# Shaping a minibinder against an LpxR family protein

The target is a lipid A deacylase LpxR family protein from Dokdonia, and the sequence here may represent one domain of it. The binding site spans a largely hydrophobic stretch of strands and the neighbouring loops, which mix nonpolar and charged side chains.

Target sequence: MKKYLFIVMMFLFAFAKAQKNKLTNSEALQGYYFQHDNDFLFAIDRYYTAGSFIGYRKQLDGDFIFKGSELYPVQFDLTIGQETYTPRELFDTNFDRLERPYAGYLFLKSAISRASKSELFSLALELGLAGEQSKARVFQISYHKLIGEFIPVWSGQIANSSHLNTYGFYVKDLTVPNSNLLKNFSLASTLALGTRRIFVRQEALVFIGNRERIGCTSAFNRLGSNREFYGFGGVGIEYVALNALIEGHPFNDSSPFTLPVESRVLSFKLGAVYRGVHNLYELIYNFRTKETAREGRSQFIAFSFGRLF

The starting minibinder, 73 residues long: MGGFLSVVKKLEDIRFALSAYRMEKRGPSGKDENTPYYYYLYGIEEVSPEIRAKWSEAERAFYEDYLRRKREE

Computed backbone of the complex, before any changes:
Amino acid sequence: MKKYLFIVMMFLFAFAKAQKNKLTNSEALQGYYFQHDNDFLFAIDRYYTAGSFIGYRKQLDGDFIFKGSELYPVQFDLTIGQETYTPRELFDTNFDRLERPYAGYLFLKSAISRASKSELFSLALELGLAGEQSKARVFQISYHKLIGEFIPVWSGQIANSSHLNTYGFYVKDLTVPNSNLLKNFSLASTLALGTRRIFVRQEALVFIGNRERIGCTSAFNRLGSNREFYGFGGVGIEYVALNALIEGHPFNDSSPFTLPVESRVLSFKLGAVYRGVHNLYELIYNFRTKETAREGRSQFIAFSFGRLF
Amino acid sequence: MGGFLSVVKKLEDIRFALSAYRMEKRGPSGKDENTPYYYYLYGIEEVSPEIRAKWSEAERAFYEDYLRRKREE
Repeated sequence: MKKYLFIVMMFLFAFAKAQKNKLTNSEALQGYYFQHDNDFLFAIDRYYTAGSFIGYRKQLDGDFIFKGSELYPVQFDLTIGQETYTPRELFDTNFDRLERPYAGYLFLKSAISRASKSELFSLALELGLAGEQSKARVFQISYHKLIGEFIPVWSGQIANSSHLNTYGFYVKDLTVPNSNLLKNFSLASTLALGTRRIFVRQEALVFIGNRERIGCTSAFNRLGSNREFYGFGGVGIEYVALNALIEGHPFNDSSPFTLPVESRVLSFKLGAVYRGVHNLYELIYNFRTKETAREGRSQFIAFSFGRLF
Repeated sequence: MGGFLSVVKKLEDIRFALSAYRMEKRGPSGKDENTPYYYYLYGIEEVSPEIRAKWSEAERAFYEDYLRRKREE
């Protein structure tokens, strides 16, 4: 408890200090955002059933560890989030029938990103808590009570564990010349290493409408001063070597119930984004193939709201 | 694309190593019978073709090396 509180306080202090350093410049870009992932529109609470994220983004004027490119400043992102995973049968206590363990995950993630004319690079560090200590069970139960739904039993949830993860994200962005409809095509790669998850993902994305250049587009979480209104679609392939919310902590696990991961996952996204002068709205449909041999496909919608300064 | 497949092959090795570590520390569980390390650990030389067909290149290489070393005993 106390060491986790201390770590969180250290990140909050760094966040406040960075914000103070930028508030004297009217051209400094910053913002906060809220995102909620949920599968409620599909009338089923299962698999990845809820996620809530609060974050802050700030573009730095080159007075920290890293400097921006000649075209775009480096950007700092800080996110606190919570994720909830459940099997399909919320009343069943027999582990032989569960498609995946109940799992909760609470995390703090910091990231930096740098963009050039046609490329974007991001590195992130994540510290997290899995298990009862994540409070995901408590929040889900409270939400189900509020809306009058069945209270999941949470039998056999992933045990308490602490996690460290790193993420590398790279985008190559291509502008299609002389096209009226298809303006941008992007290839995005993700590599995750750590105790929470290990995977590599390759995505291909297409964009239609008014999207900004890679260094200042909401499509890759970049702050920008120009309006955007675009739709996008994408497909992805993923190879998973570790998912601790299914398999337990790789080195120190006491979970009563775990499963092997499904190592190959296909994904699909379809979304619409509006960015005004001071506001950001995102709506993204997500589809993924099974993450364990016992699961079916999963779907959720991500809603995002941002405030820009 | 070739860089992506190269990374996948490295992650296959990591997944195998983590599975082996788990079986050594906690014993077999779940569907460990679907990995070649299970057969090495218990000294089993015969595996159904159905199970072997699902193995990665790294898993298959491990199993064939196990059989080769077993024959040399």

All structures and binding outcomes here are predictions, with no experimental measurements behind them.

The binder's first helix lies across the site, running from Phe4 on the strands to Leu18 and Tyr21 against the target's loop residue Phe251. Each design makes replacements in the parent sequence, meaning the best one so far.

## The first helix and the fourth

The first design is Leu11Tyr+Glu12Asp. In the first helix, Leu11 nestles among the target's Ile198, Phe199, Val200 and Tyr239, while Glu12 leans on Tyr239 and forms a salt bridge with target Arg264. Per the model, the pair probably impairs recognition of the target severely. No reliable binding pose emerges. Tyrosine may be too bulky for the patch, or aspartate too short to reach Arg264.

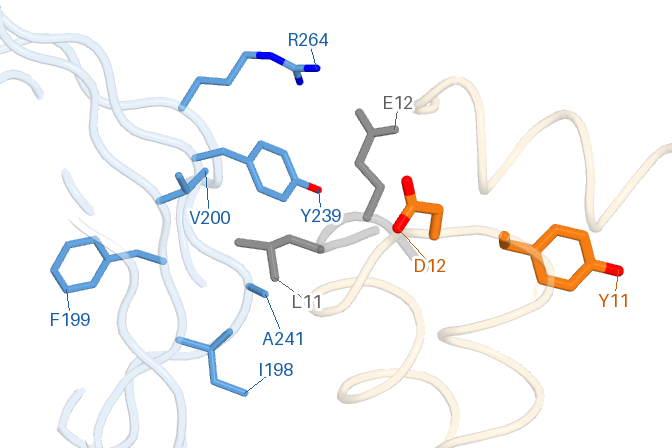
Leu11Tyr+Glu12Asp is overlaid on the parent's pose near target Val200, Tyr239 and Arg264, with old side chains gray, new ones orange and target residues blue. Each close-up shows one of several predicted models, with close polar atoms joined by dashes; the description keeps to bonds found in a majority of the models.

Ser48Pro+Ala58Met changes a binder loop and the fourth helix, at positions with no lasting target contact. The predicted result is essentially no change from the parent sequence, which is retained. Neither new side chain engages the target, which probably explains the tolerance.

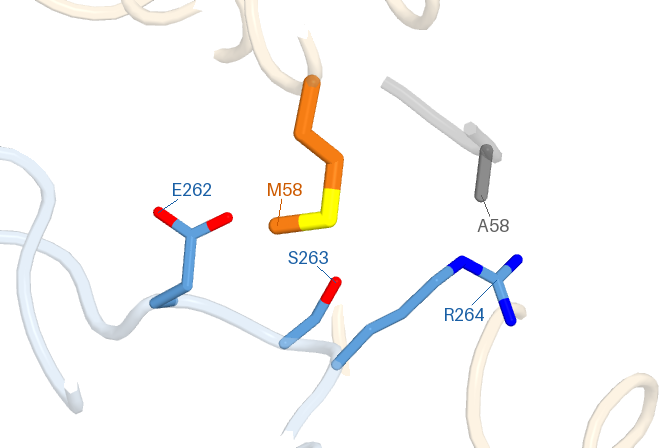
Ala58Met is shown near target Glu262, Ser263 and Arg264, with the old binder overlaid on the new pose.

Leu11Phe+Ile14Gln alters the leucine on the hydrophobic strands and an isoleucine that only grazes target Ile198. Following these replacements, predicted binding is sharply reduced, and the binder cannot be placed with confidence. Both aromatic replacements at position 11 fare badly, suggesting limited room, although each comes with a second change that could be responsible.

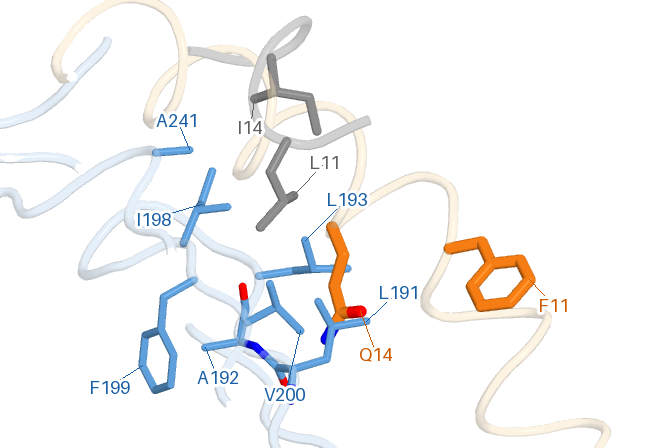
Leu11Phe+Ile14Gln is overlaid on the parent's pose beside target Leu191, Ile198, Phe199 and Val200.

The Phe4His+Arg15Ser design replaces a ring resting on target Val200, Arg201, Gln202 and Ile237, and an arginine lying against target Ala241 and Ser263. It is predicted to be much the weaker binder, and its position on the target is uncertain. Histidine offers less hydrophobic surface and serine far less reach, so either could contribute.

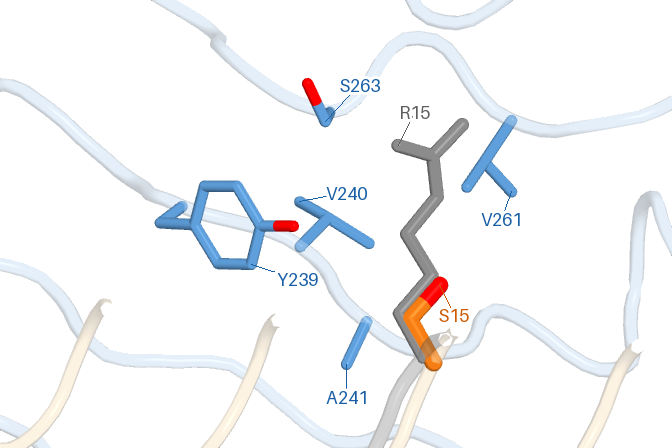
Arg15Ser is shown with target Tyr239, Ala241, Val261 and Ser263.

Next comes Ala58Met alone, where the alanine has no steady target partner. Under this replacement, computed affinity hardly moves. Methionine finds no partner either, and it is not carried forward.

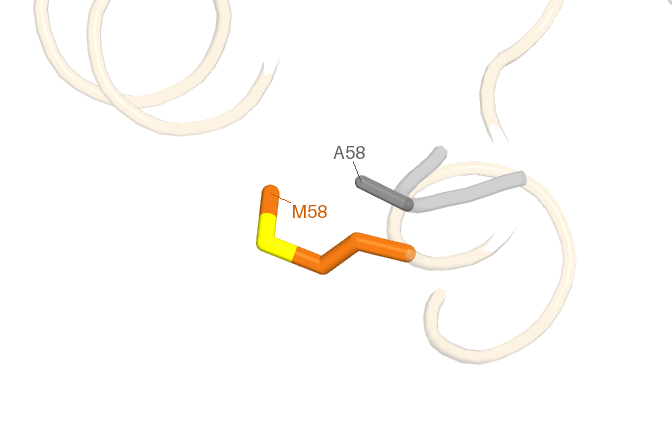
Ala58Met is shown with no target residue close enough to draw.

Arg15Met tests the arginine beside target Ala241 and Ser263 by itself. Per the model, it probably impairs recognition greatly, leaving no dependable pose. Methionine is also long and flexible, so the likely missing ingredient is arginine's charged, hydrogen-bonding tip.

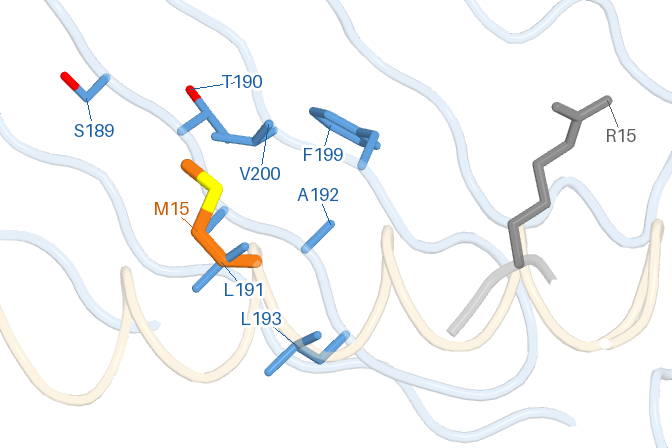
Arg15Met is overlaid on the parent's pose, with target Leu191, Phe199 and Val200 among the residues drawn.

Arg15Tyr puts a ring with a hydroxyl group in place of the same arginine at target Ala241 and Ser263. The prediction is a large regression from the parent sequence. Again the pose is unresolved, suggesting that a rigid ring with a polar end cannot reproduce arginine's shape and chemistry.

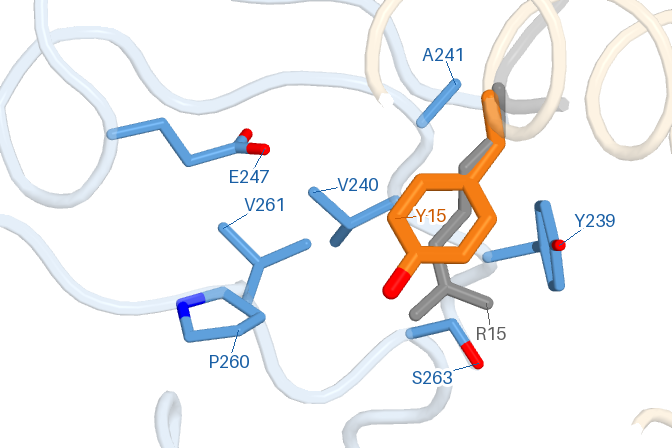
Arg15Tyr is shown near target Ala241, Glu247, Val261 and Ser263.

## The binder's scaffold and the target's loops

Asn34Asp+Thr35Ser changes neighbouring binder loop residues, neither in sustained contact with the target. Following these replacements, predicted binding is enhanced, and this design becomes the parent sequence. The new residues also lack target partners, so contacts do not explain the gain. Added negative charge or altered loop geometry might matter, but neither replacement can be credited alone.

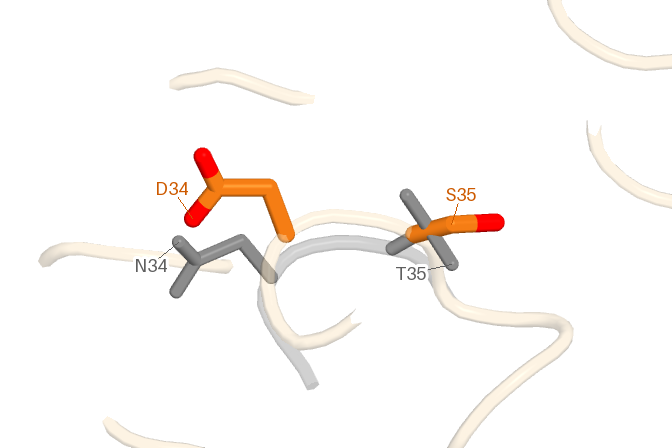
Asn34Asp+Thr35Ser is shown with no target residue within drawing range.

The Tyr42Asn design is built from this new parent, replacing a second-helix tyrosine that makes no steady target contact. It is predicted to be the stronger binder and is carried forward. Asn42 does not engage the target either, but the binder's Arg22 gains a salt bridge with target Glu247. The smaller side chain may let the helices settle differently against the target's loops.

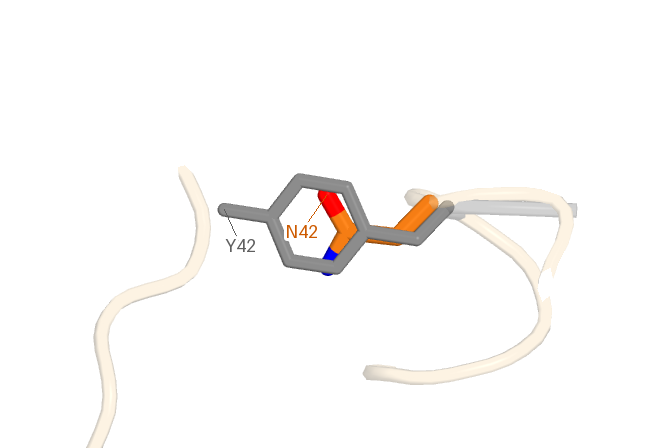
Tyr42Asn is shown with no target residue near enough to include.

Glu12Ser+Arg15Leu returns to the first helix. Glu12 touches target Tyr239 and pairs with Arg264, while Arg15 in this parent rests on target Ala241 and hydrogen-bonds to Ser263 and the Val261 backbone. Under these replacements, modelled affinity moves steeply downward. No trustworthy pose remains. Serine cannot form the salt bridge and leucine's side chain cannot donate hydrogen bonds, so lost polar anchoring is a plausible cause.

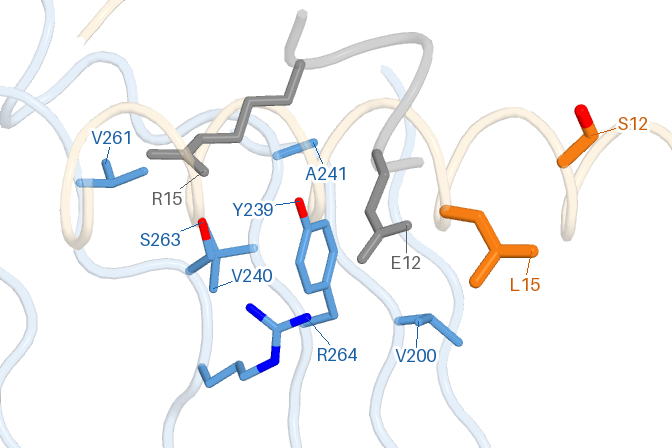
Glu12Ser+Arg15Leu is overlaid on the parent's pose near target Tyr239, Val261, Ser263 and Arg264.

Ala58Met is now made in the updated parent, whose alanine still lacks a stable target contact. Per the model, it probably leaves recognition intact. Methionine again has no lasting partner, and the parent sequence stays.

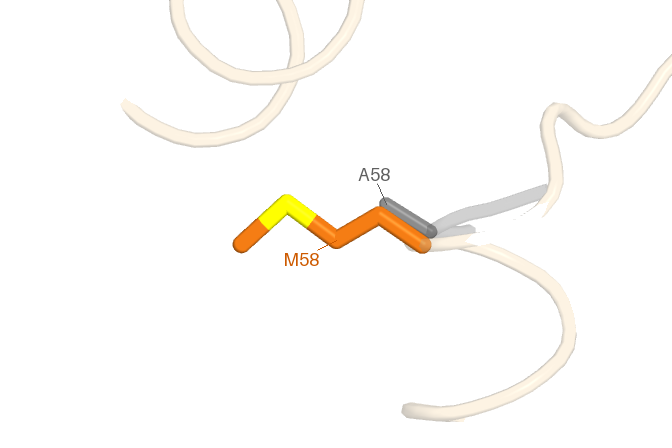
Ala58Met is shown with no target residue in drawing range.

Gly27Asp adds a charged side chain at a binder loop position with no persistent target contact. It is a predicted improvement on the parent sequence and takes its place. Asp27 itself stays unengaged, but Glu57 in the fourth helix now meets target Pro260 and forms a salt bridge with target Arg294. The binder's Arg15 settles against target Ser263, while its Arg26 loses a salt bridge to target Asp253. Replacing a flexible glycine may restrict the loop and shift how the binder sits.

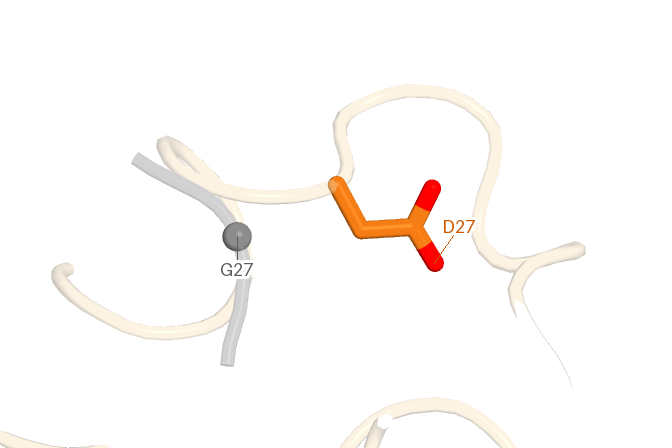
Gly27Asp is shown with no target residue close enough to appear.

## Along the helices and their flanking loops

Ala58Arg replaces an alanine that now just brushes target Pro260. Following this replacement, predicted binding is essentially unaltered, so alanine stays. Arginine lies along target Thr258, Leu259 and Pro260 and hydrogen-bonds to Thr258 and the Glu247 backbone. The cost of immobilising a long side chain and stripping away its water may cancel the benefit.

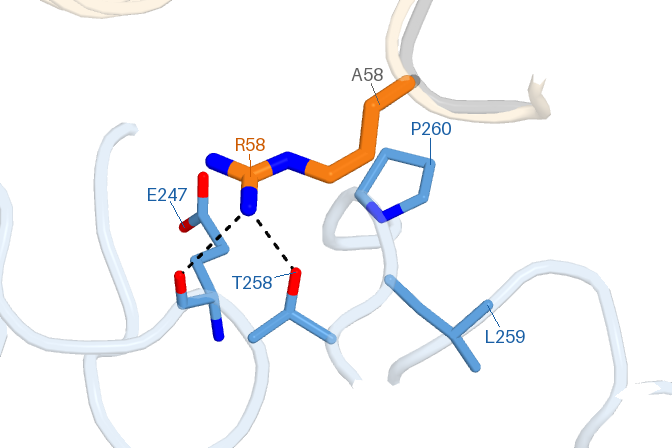
Ala58Arg is shown with target Glu247, Thr258, Leu259 and Pro260.

The Val7Leu+Pro28Asp design changes a first-helix valine touching target Val200 and a loop proline with no steady partner. It is predicted to be the weaker binder and is set aside. Leu7 still touches Val200 and Asp28 gains nothing, so the contacts offer no explanation. Leucine may fit less neatly, or losing proline may loosen the loop.

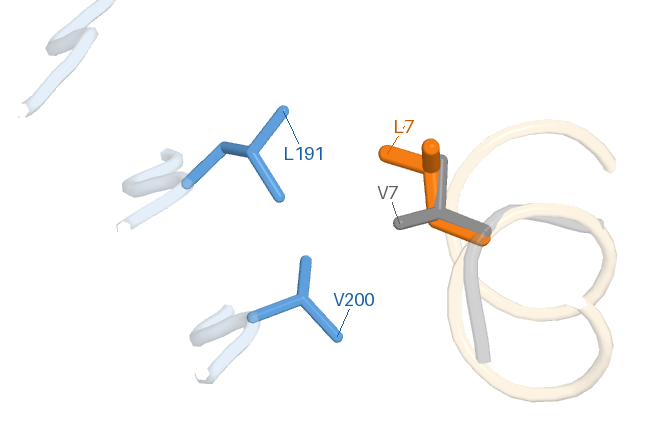
Val7Leu is shown beside target Leu191 and Val200.

Met1Asn+Arg15Leu replaces the binder's first residue, which skims target Ile237, and the arginine that contacts target Ala241, Ser263 and the Val261 backbone. Under this pair, expected affinity falls a long way, and no convincing pose is found. Losing arginine is the likelier cause, given the single replacements at position 15, though Met1Asn is not tested separately.

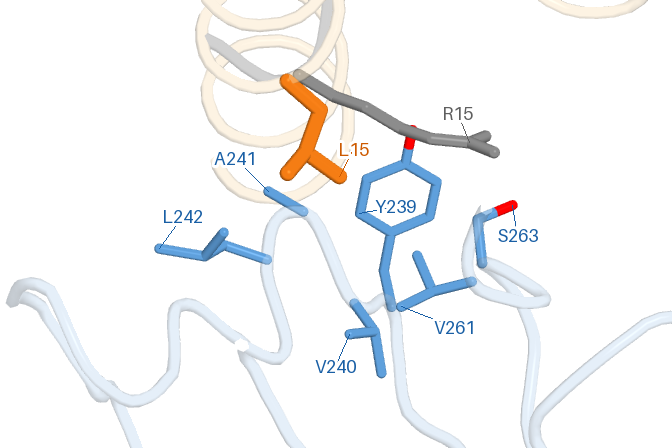
Arg15Leu is overlaid on the parent's pose near target Ala241, Leu242, Val261 and Ser263.

Glu45Pro replaces a binder loop glutamate that has no regular contact with the target. Per the model, it probably leaves recognition as it is, and it is not kept. Proline is equally unengaged, and this loop apparently tolerates both the stiffer backbone and the lost charge.

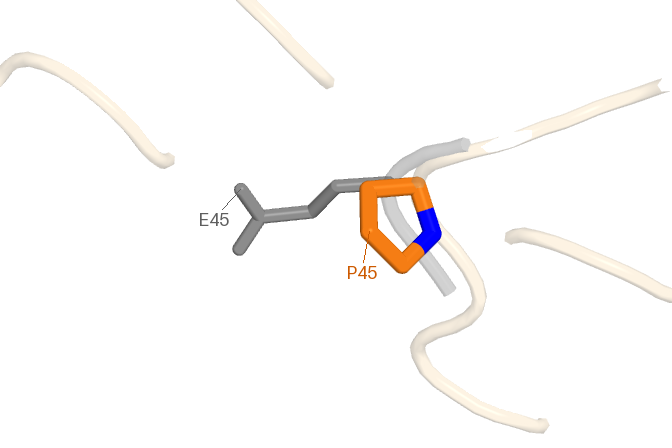
Glu45Pro is shown with no target residue near enough to draw.

Ala58Gln+Asp65Glu changes the fourth helix, where Ala58 lightly touches target Pro260 and Asp65 has no steady partner. The prediction is no appreciable change from the parent sequence, which stands. Gln58 rests against target Leu259 and Pro260 and hydrogen-bonds to Thr258 and the Leu259 backbone, while Glu65 stays unengaged. The binder's Arg22 trades its salt bridge for hydrogen bonds to the backbone of target Glu247, Gly248 and His249. These gains and losses may roughly balance.

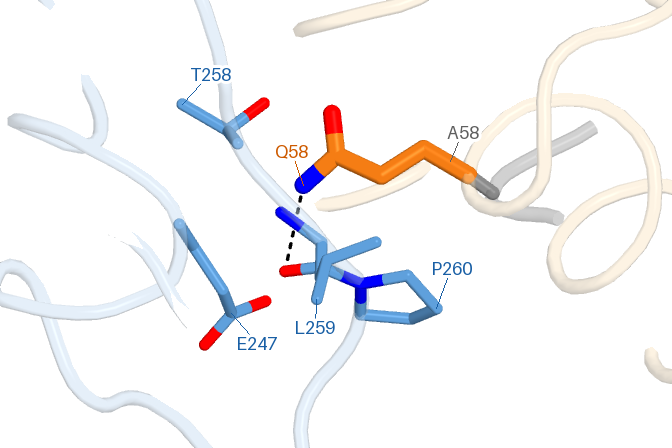
Ala58Gln is shown with target Glu247, Thr258, Leu259 and Pro260.

## The whole interface

The best design in the series carries Gly27Asp+Asn34Asp+Thr35Ser+Tyr42Asn. It is predicted to bind far better than the start, with a confidently modelled interface, although none of these replacements makes steady contact with the target.

Its sequence: MGGFLSVVKKLEDIRFALSAYRMEKRDPSGKDEDSPYYYYLNGIEEVSPEIRAKWSEAERAFYEDYLRRKREE

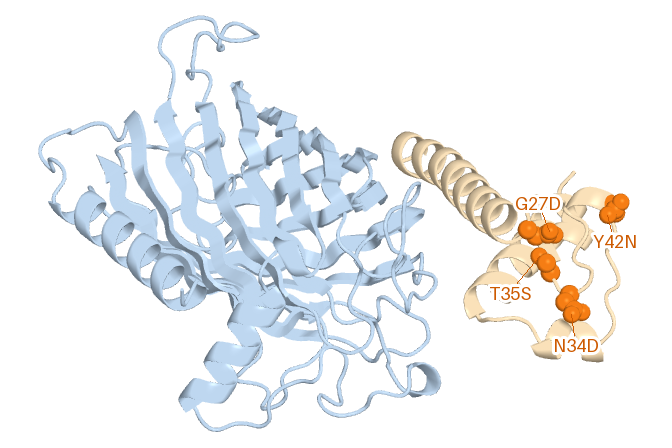
The final complex shows the target in pale blue and the binder in pale orange, with side chains that differ from the start as orange spheres.

The predictions favor a binder helix that presents hydrophobic side chains to the target's strands: an aromatic Phe4 and aliphatic Val7, Val8 and Leu11 around target Val200 and Tyr239. Farther along, the binder's Leu18 and Tyr21 cover target Phe251. Val8, Leu18 and Tyr21 are never varied, so their roles rest on the modelled structure alone.

Polar contacts border this surface. The binder's Arg15 has the clearest support, reaching across target Ala241 and Ser263 to the Val261 backbone, and every design that replaces it is predicted to bind far worse. The binder's Glu12, Arg22 and Glu57 supply opposite charges to target Arg264, Glu247 and Arg294, respectively. Its Lys25 hydrogen-bonds to the target's Phe251 backbone, and its Ala61 sits against target Pro260.

The predictions argue against replacing Arg15 and, less certainly because the changes come in pairs, against histidine at position 4, aromatic rings at 11 and shorter side chains at 12. Extra contacts from position 58 bring no computed benefit. What they favor is preserving the first helix's binding face while adjusting the loops and scaffold around it.